# Reading a minibinder interface, side chain by side chain

Our target is a bacterial four helix bundle protein, possibly a single domain of it: MNKSINDLEIYREAMRIGEVIWDLVADWPFFAKDTVGRQVVRAADSIAANLSEGYGRYHFKENQKFCYYSRGSAQETQTWIEKSVRRNLIPDDAARDLYCDLDTFMKRLNAYIRSIGPVDSDTND

Our starting design is a minibinder of 67 residues: MKTKKEKLKELFEQYHAIFFEQVLKFEAHFRDDPNFSDKDADRLYRKYKKENTELVRQIEEVEKEPD

Predicted starting complex, target first:
Amino acid sequence: MNKSINDLEIYREAMRIGEVIWDLVADWPFFAKDTVGRQVVRAADSIAANLSEGYGRYHFKENQKFCYYSRGSAQETQTWIEKSVRRNLIPDDAARDLYCDLDTFMKRLNAYIRSIGPVDSDTND
Amino acid sequence: MKTKKEKLKELFEQYHAIFFEQVLKFEAHFRDDPNFSDKDADRLYRKYKKENTELVRQIEEVEKEPD
């Protein structure tokens, strides 16, 4: 109870990235919102949602699984950002900032995953 | 006498408490040390993993018990 995920900076950053994406998409034309917008918002919001789901699990193997899902959602978000740039929905500088934020997040997430436990984290699966 | 489920709950609660504190310490290094490198992060991760080894071993042993 006193160990709320809200106290973890990695979760706060995931939530912040989701809000940045939401704010960007909110101003898009309807066709873009209904296509790319749905996908990028879902992927971006899934970053924090998967961290939260894993953190709520007692079993460290289940926590690790959801952390990998969070990492996958971060990578998917980068893909949708690239598509959004190609479709003139996000300026290059905003996209670059989000790419950097997501790269930094995934680096921190890799360290977070390694902190969970020893299940084959140092060796090939 | 404790059941398998009760043993695992106790061990995972201990693990989760340690994990939370380890994450806070790790994040403090990222926040407060501009020279904290990827190599430093890897060394710290390995230290935490070593500290957790016995508790993880106990969890894995109990997981193998019959239900």

Let's walk across the site. The binder's first helix runs from target Y58 and F60, past Y55, Y112 and S115, to L8 and E9. Its second helix meets target R114, P118 and F60.

Every structure and binding effect I describe is computed, and none is an experimental measurement. We compare each candidate with the parent sequence, meaning the best design so far, and replacements are always in the binder.

## 1. F12->Y

We begin with F12, which rests against target Y58, H59 and F60. With tyrosine, predicted binding is about the same, so the parent stays. A hydrogen bond to target H59 appears, perhaps offset by one lost between binder H16 and the target Y55 backbone.

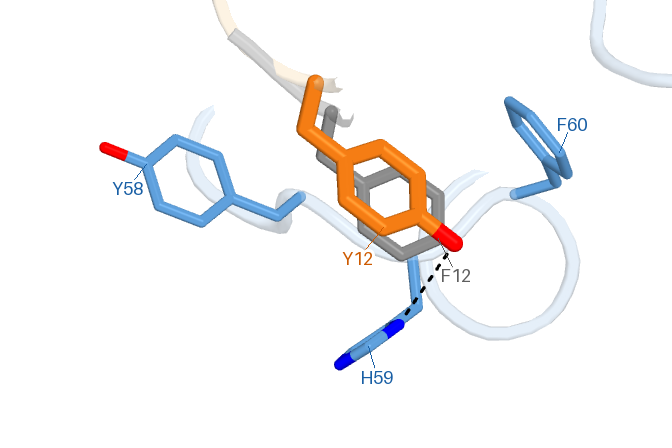
F12->Y, with the old side chain in gray, the new one in orange, and target Y58, H59 and F60 in blue. Throughout, dashed lines are the polar contacts of just the one model drawn; the discussion ignores those that don't recur across predictions.

## 2. E13->M

Next door, E13 leans on target Y58. The predicted effect of methionine is neutral, and we keep glutamate. M13 finds no lasting partner, suggesting that this contact matters little.

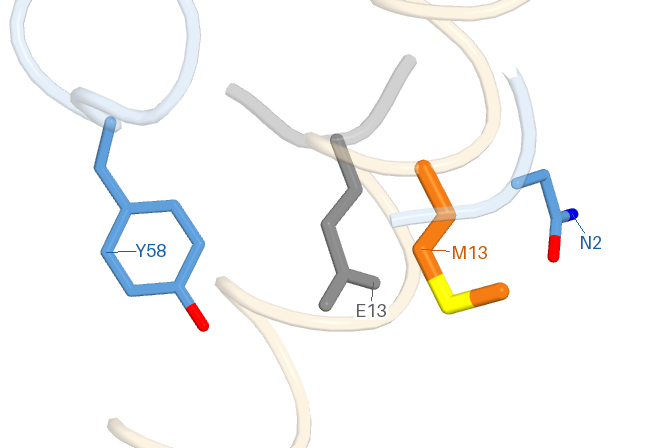
E13->M beside target N2 and Y58.

## 3. F19->H

F19, midway along the first helix, lies against target Y55, Y112, S115 and I116. With histidine, the modelled interaction gets much stronger, and this becomes the parent sequence.

H19 still touches target Y112 and now hydrogen bonds to both the backbone and side chain of S115. The likely advantage is a ring that satisfies polar groups, which phenylalanine cannot do. Elsewhere, binder E63 gains a hydrogen bond to target H59.

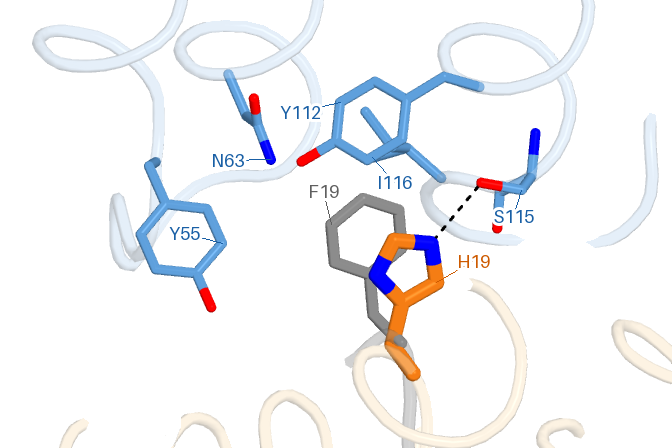
F19->H among target Y55, Y112, S115 and I116.

## 4. H19->S and Y45->E

Now we change both H19, with its bonds to target S115, and Y45, which meets target A111 and S115 from the second helix. This candidate is expected to be a far weaker binder and is dropped. It has no reliably predicted placement, so we cannot read its contacts. Removing both rings may leave that patch poorly covered.

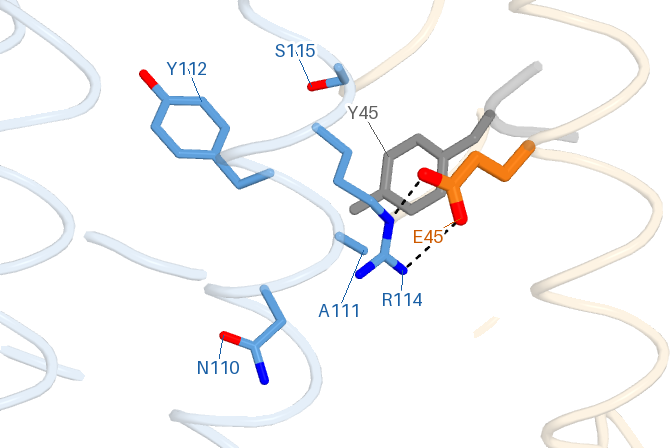
Y45->E with target A111, R114 and S115.

## 5. R31->N and E60->V

R31 forms a salt bridge with target E9, while binder E60 only grazes target P118. The predicted effect is negative, and the parent stands. N31 hydrogen bonds to target E9 and R108, and V60 has no steady partner. Losing the charge pair is a plausible cause, though the replacements are not separated.

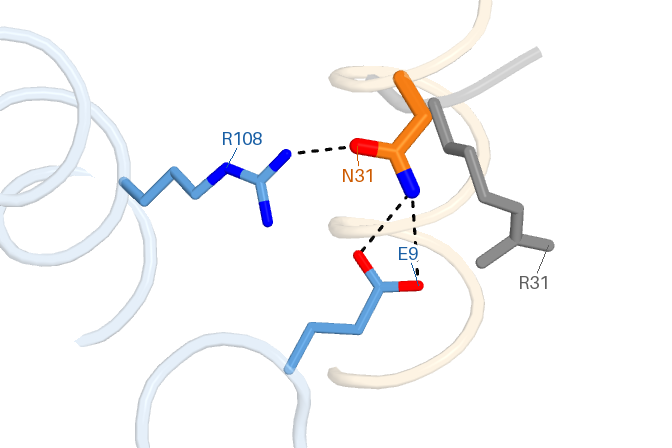
R31->N near target E9 and R108.

## 6. F26->L and T53->A

F26 sits against target A111, and T53 just brushes target V119. Together these replacements are expected to help, and both carry forward. Leucine keeps the A111 contact, alanine makes no steady one, and binder Y45 loses touch with A111. None of that clearly explains the gain.

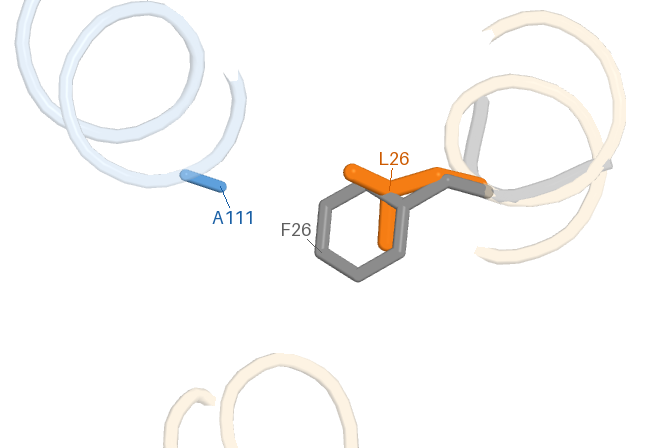
F26->L beside target A111.

## 7. D42->T

On the second helix, D42 makes a salt bridge with target R114. Predicted binding is stronger with threonine, which joins the parent sequence. Yet T42 has no persistent target contact, so the reason is unclear. An exposed salt bridge can be worth little, because water already accommodates both charges.

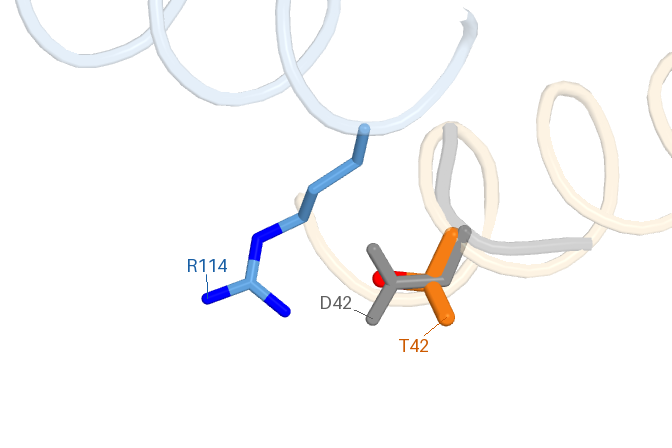
D42->T near target R114.

## 8. Y15->A and L24->V

Y15 lies against target F60 and hydrogen bonds to the G117 backbone; L24 skims target D7 and L8. The modelled interaction gets much weaker, and neither replacement stays.

A15 still touches target F60 but cannot make the hydrogen bond, and binder H19 loses its bond to the target S115 backbone. V24 remains marginal. That points toward the missing tyrosine, without isolating it.

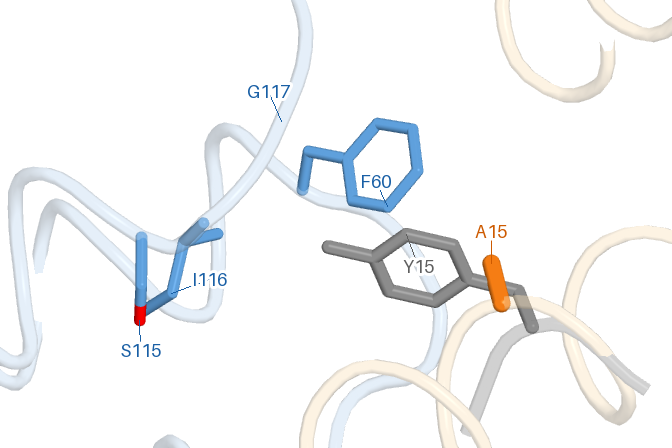
Y15->A with target F60, S115 and G117.

## 9. V23->F and Y45->I

V23 contacts target L8 and Y112, while Y45 now contacts target R114 and S115. The predicted effect is positive, giving us a new parent. F23 reaches target I10 as well as Y112, and I45 covers target A111, R114 and S115. Better nonpolar fit at either position could be responsible.

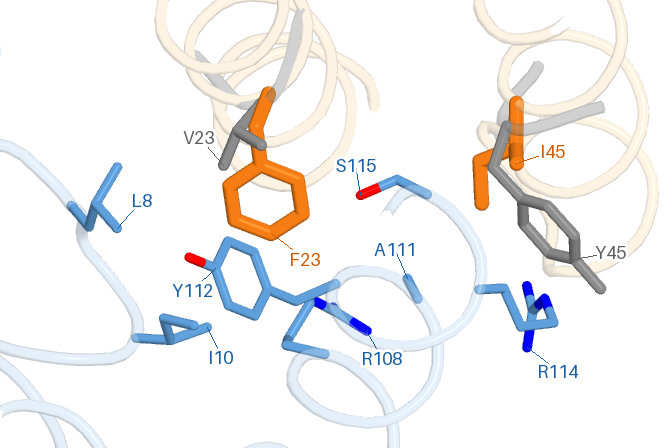
V23->F and Y45->I among target I10, A111, Y112, R114 and S115.

## 10. E21->K

Here we reverse the charge of E21, which touches target M1. Predicted binding hardly moves, so glutamate remains. Lysine gives up that contact, suggesting that the tip of the target chain contributes little.

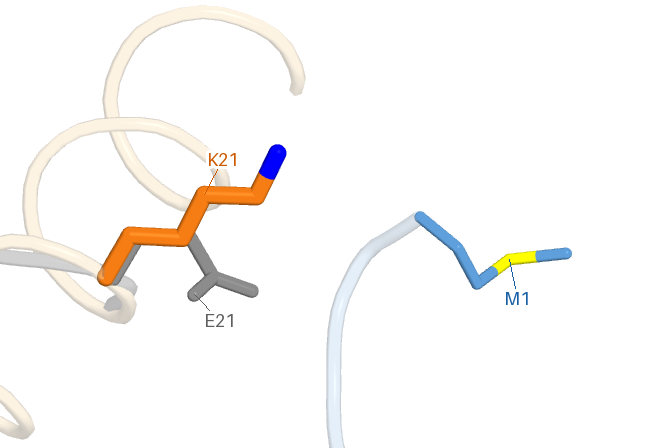
E21->K beside target M1.

## 11. F20->Y and V56->I

F20 nestles among target N2, K3, D7 and L8; V56 meets target F60, G117 and P118. The modelled interaction is essentially unchanged, and the parent stays. I56 keeps the same partners. Y20 gains a hydrogen bond to target D7 but loses N2 and L8, possibly an even trade.

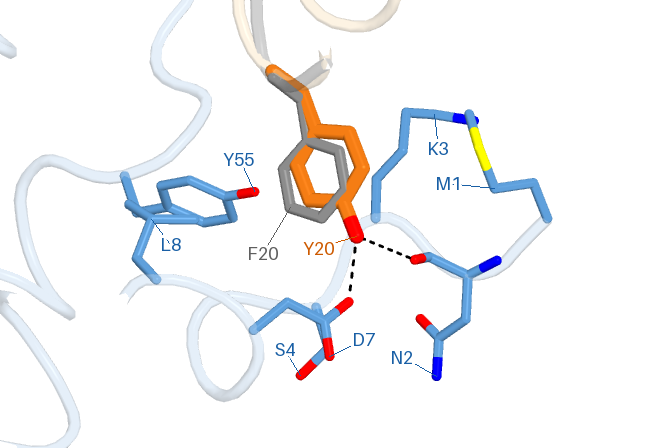
F20->Y with target N2, K3, D7 and L8.

## 12. E27->I and I45->Y

E27 touches target L8 and hydrogen bonds to the backbone of E9 and I10, close to E9's negative charge. I45 covers target A111, R114 and S115. This pair is expected to hurt badly, and we discard it.

I27 touches only target R108, and Y45 lacks the A111 contact. The lost backbone bonds probably outweigh any relief from charge repulsion, although tyrosine may share the blame.

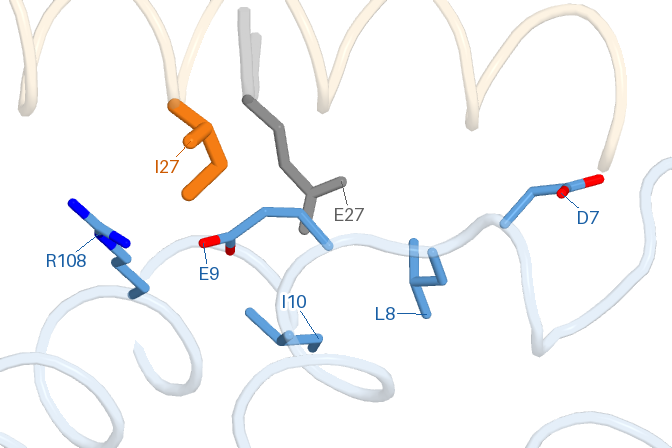
E27->I among target L8, E9, I10 and R108.

## 13. F23->V and E60->L

F23 rests on target I10 and Y112, and E60 scarcely reaches target P118. We see no appreciable change in predicted binding and keep the parent. V23 returns to target L8 and Y112, while L60 finds target F60. Either the large ring at 23 is dispensable or the leucine compensates.

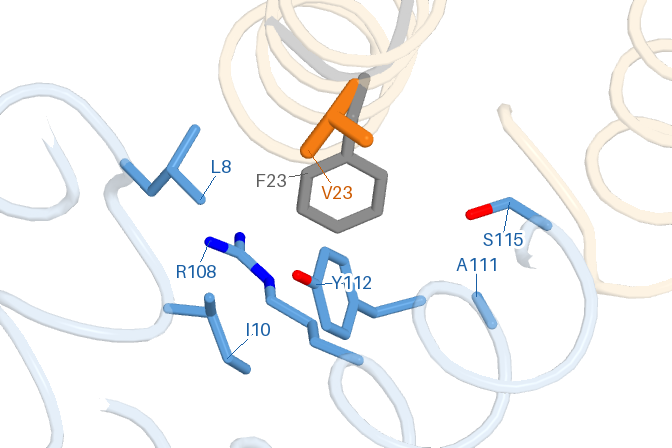
F23->V with target L8, I10 and Y112.

## 14. F12->N and F20->I

This candidate removes two rings: F12, against target Y58 and F60, and F20, against target N2, K3, D7 and L8. The predicted effect is neutral, and neither replacement is adopted. N12 hydrogen bonds to the target F60 backbone, and I20 reaches target Y55 and Y112. These new contacts may make up for the rings.

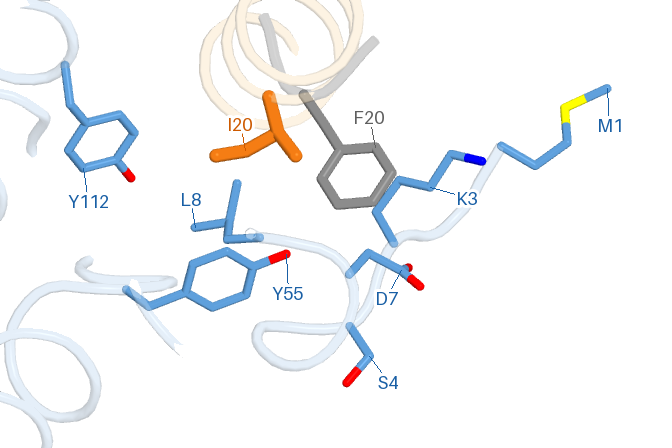
F20->I among target K3, L8, Y55 and Y112.

## 15. I45->E

Now glutamate takes the place of I45, against target A111, R114 and S115. Predicted binding is weaker, so isoleucine stays. E45 forms a salt bridge with target R114 but loses S115. Apparently the charge pair does not repay the lost packing and the cost of partly burying a carboxylate.

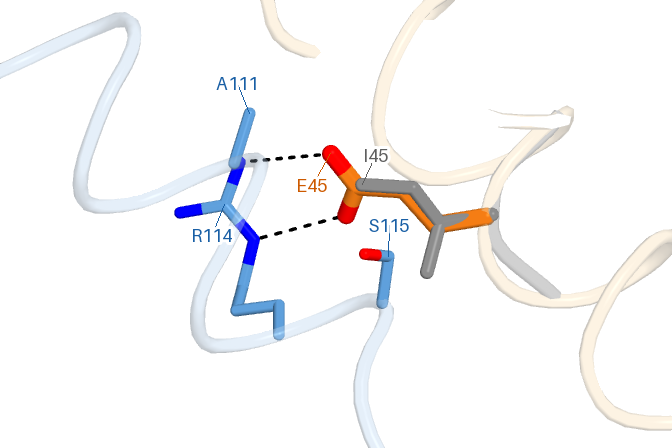
I45->E beside target A111, R114 and S115.

## 16. L24->R and E60->T

L24 touches target D7, and E60 sits at the fringe of target P118. This candidate is expected to bind about as well as the parent, which we retain. R24 only brushes target D7 and L8, and T60 makes no lasting contact. Both positions look peripheral.

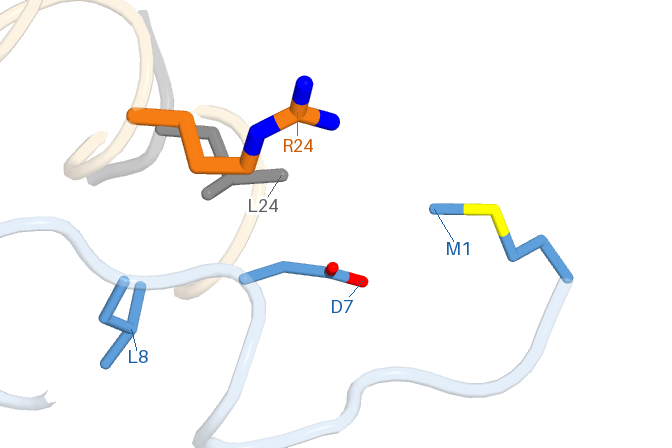
L24->R near target D7 and L8.

## 17. I45->W

We return to I45 and its target partners A111, R114 and S115, this time with tryptophan. The modelled interaction gets weaker, and the parent holds. W45 touches the same residues, while binder F30 loses target A111 and binder F23 gains it. The bulky ring may disturb its neighbours' fit.

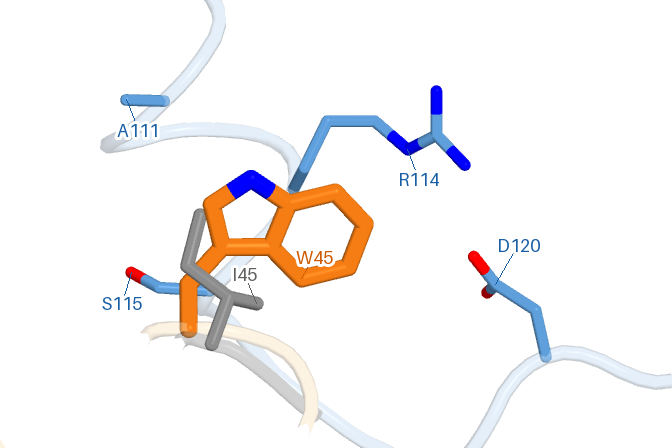
I45->W with target A111, R114 and S115.

## 18. F23->L and E63->W

F23 meets target I10 and Y112, and E63 hydrogen bonds to target H59. Predicted binding stays level, so neither replacement carries forward. L23 exchanges target I10 for L8, and W63 lies against target Y58 and H59. The added packing may balance the lost bond.

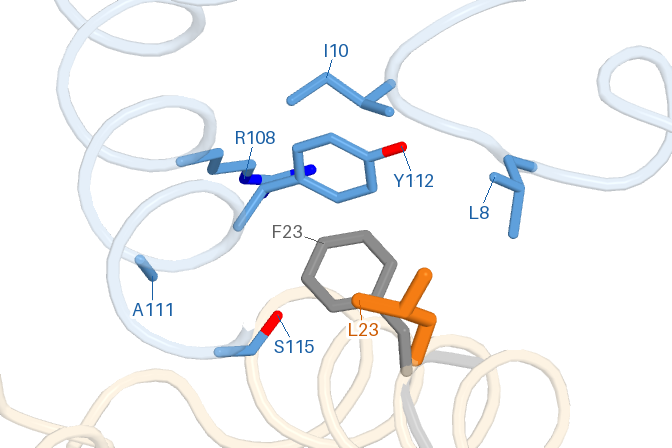
F23->L among target L8, I10 and Y112.

## 19. A17->D and F20->Q

A17 touches target K3, which F20 also contacts, along with N2, D7 and L8. The predicted effect is negligible, and the parent remains. D17 makes only glancing contact, while Q20 hydrogen bonds to target Y55 and the S4 backbone. This corner seems to accept polar bonds in place of a ring.

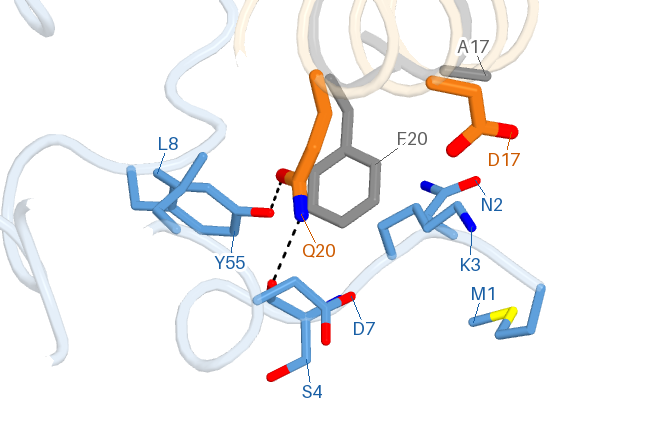
F20->Q and A17->D with target N2, K3, S4 and Y55.

## What this target wants

Candidate 9 is the best overall, with predicted binding far stronger than at the start. It carries F19->H, V23->F, F26->L, D42->T, Y45->I and T53->A.

Here is its sequence: MKTKKEKLKELFEQYHAIHFEQFLKLEAHFRDDPNFSDKDATRLIRKYKKENAELVRQIEEVEKEPD

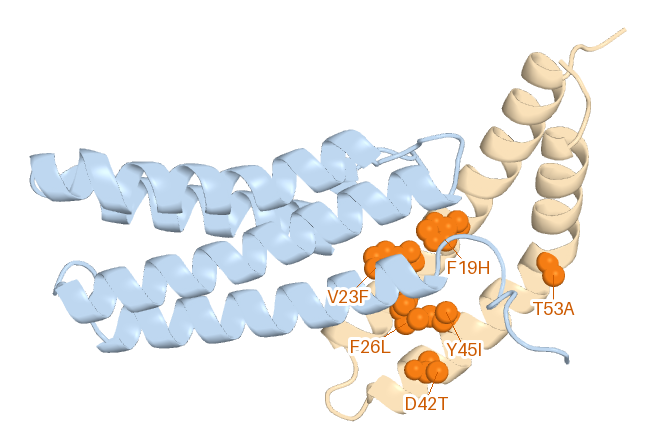
The whole final complex, with the target in pale blue, the binder in pale orange, and side chains that differ from the start as orange spheres.

So what should you take away? The predictions most clearly favor histidine at binder position 19, bonding to target S115, and a medium-sized nonpolar side chain at 45, where isoleucine beats both glutamate and tryptophan. They also prefer threonine to aspartate at 42, so a salt bridge to target R114 is favored from neither position.

With less certainty, because those replacements come in pairs, they favor binder Y15 and E27 bonding to the target backbone, R31 opposite target E9, and L26 together with A53. Binder positions 12, 13, 20 and 21 look tolerant, and 23 appears to accept several nonpolar shapes.

The predictions argue against charge or great bulk at 45, stripping the rings from 19 and 45 together, and giving up the backbone hydrogen bonds made from 15, 19 and 27.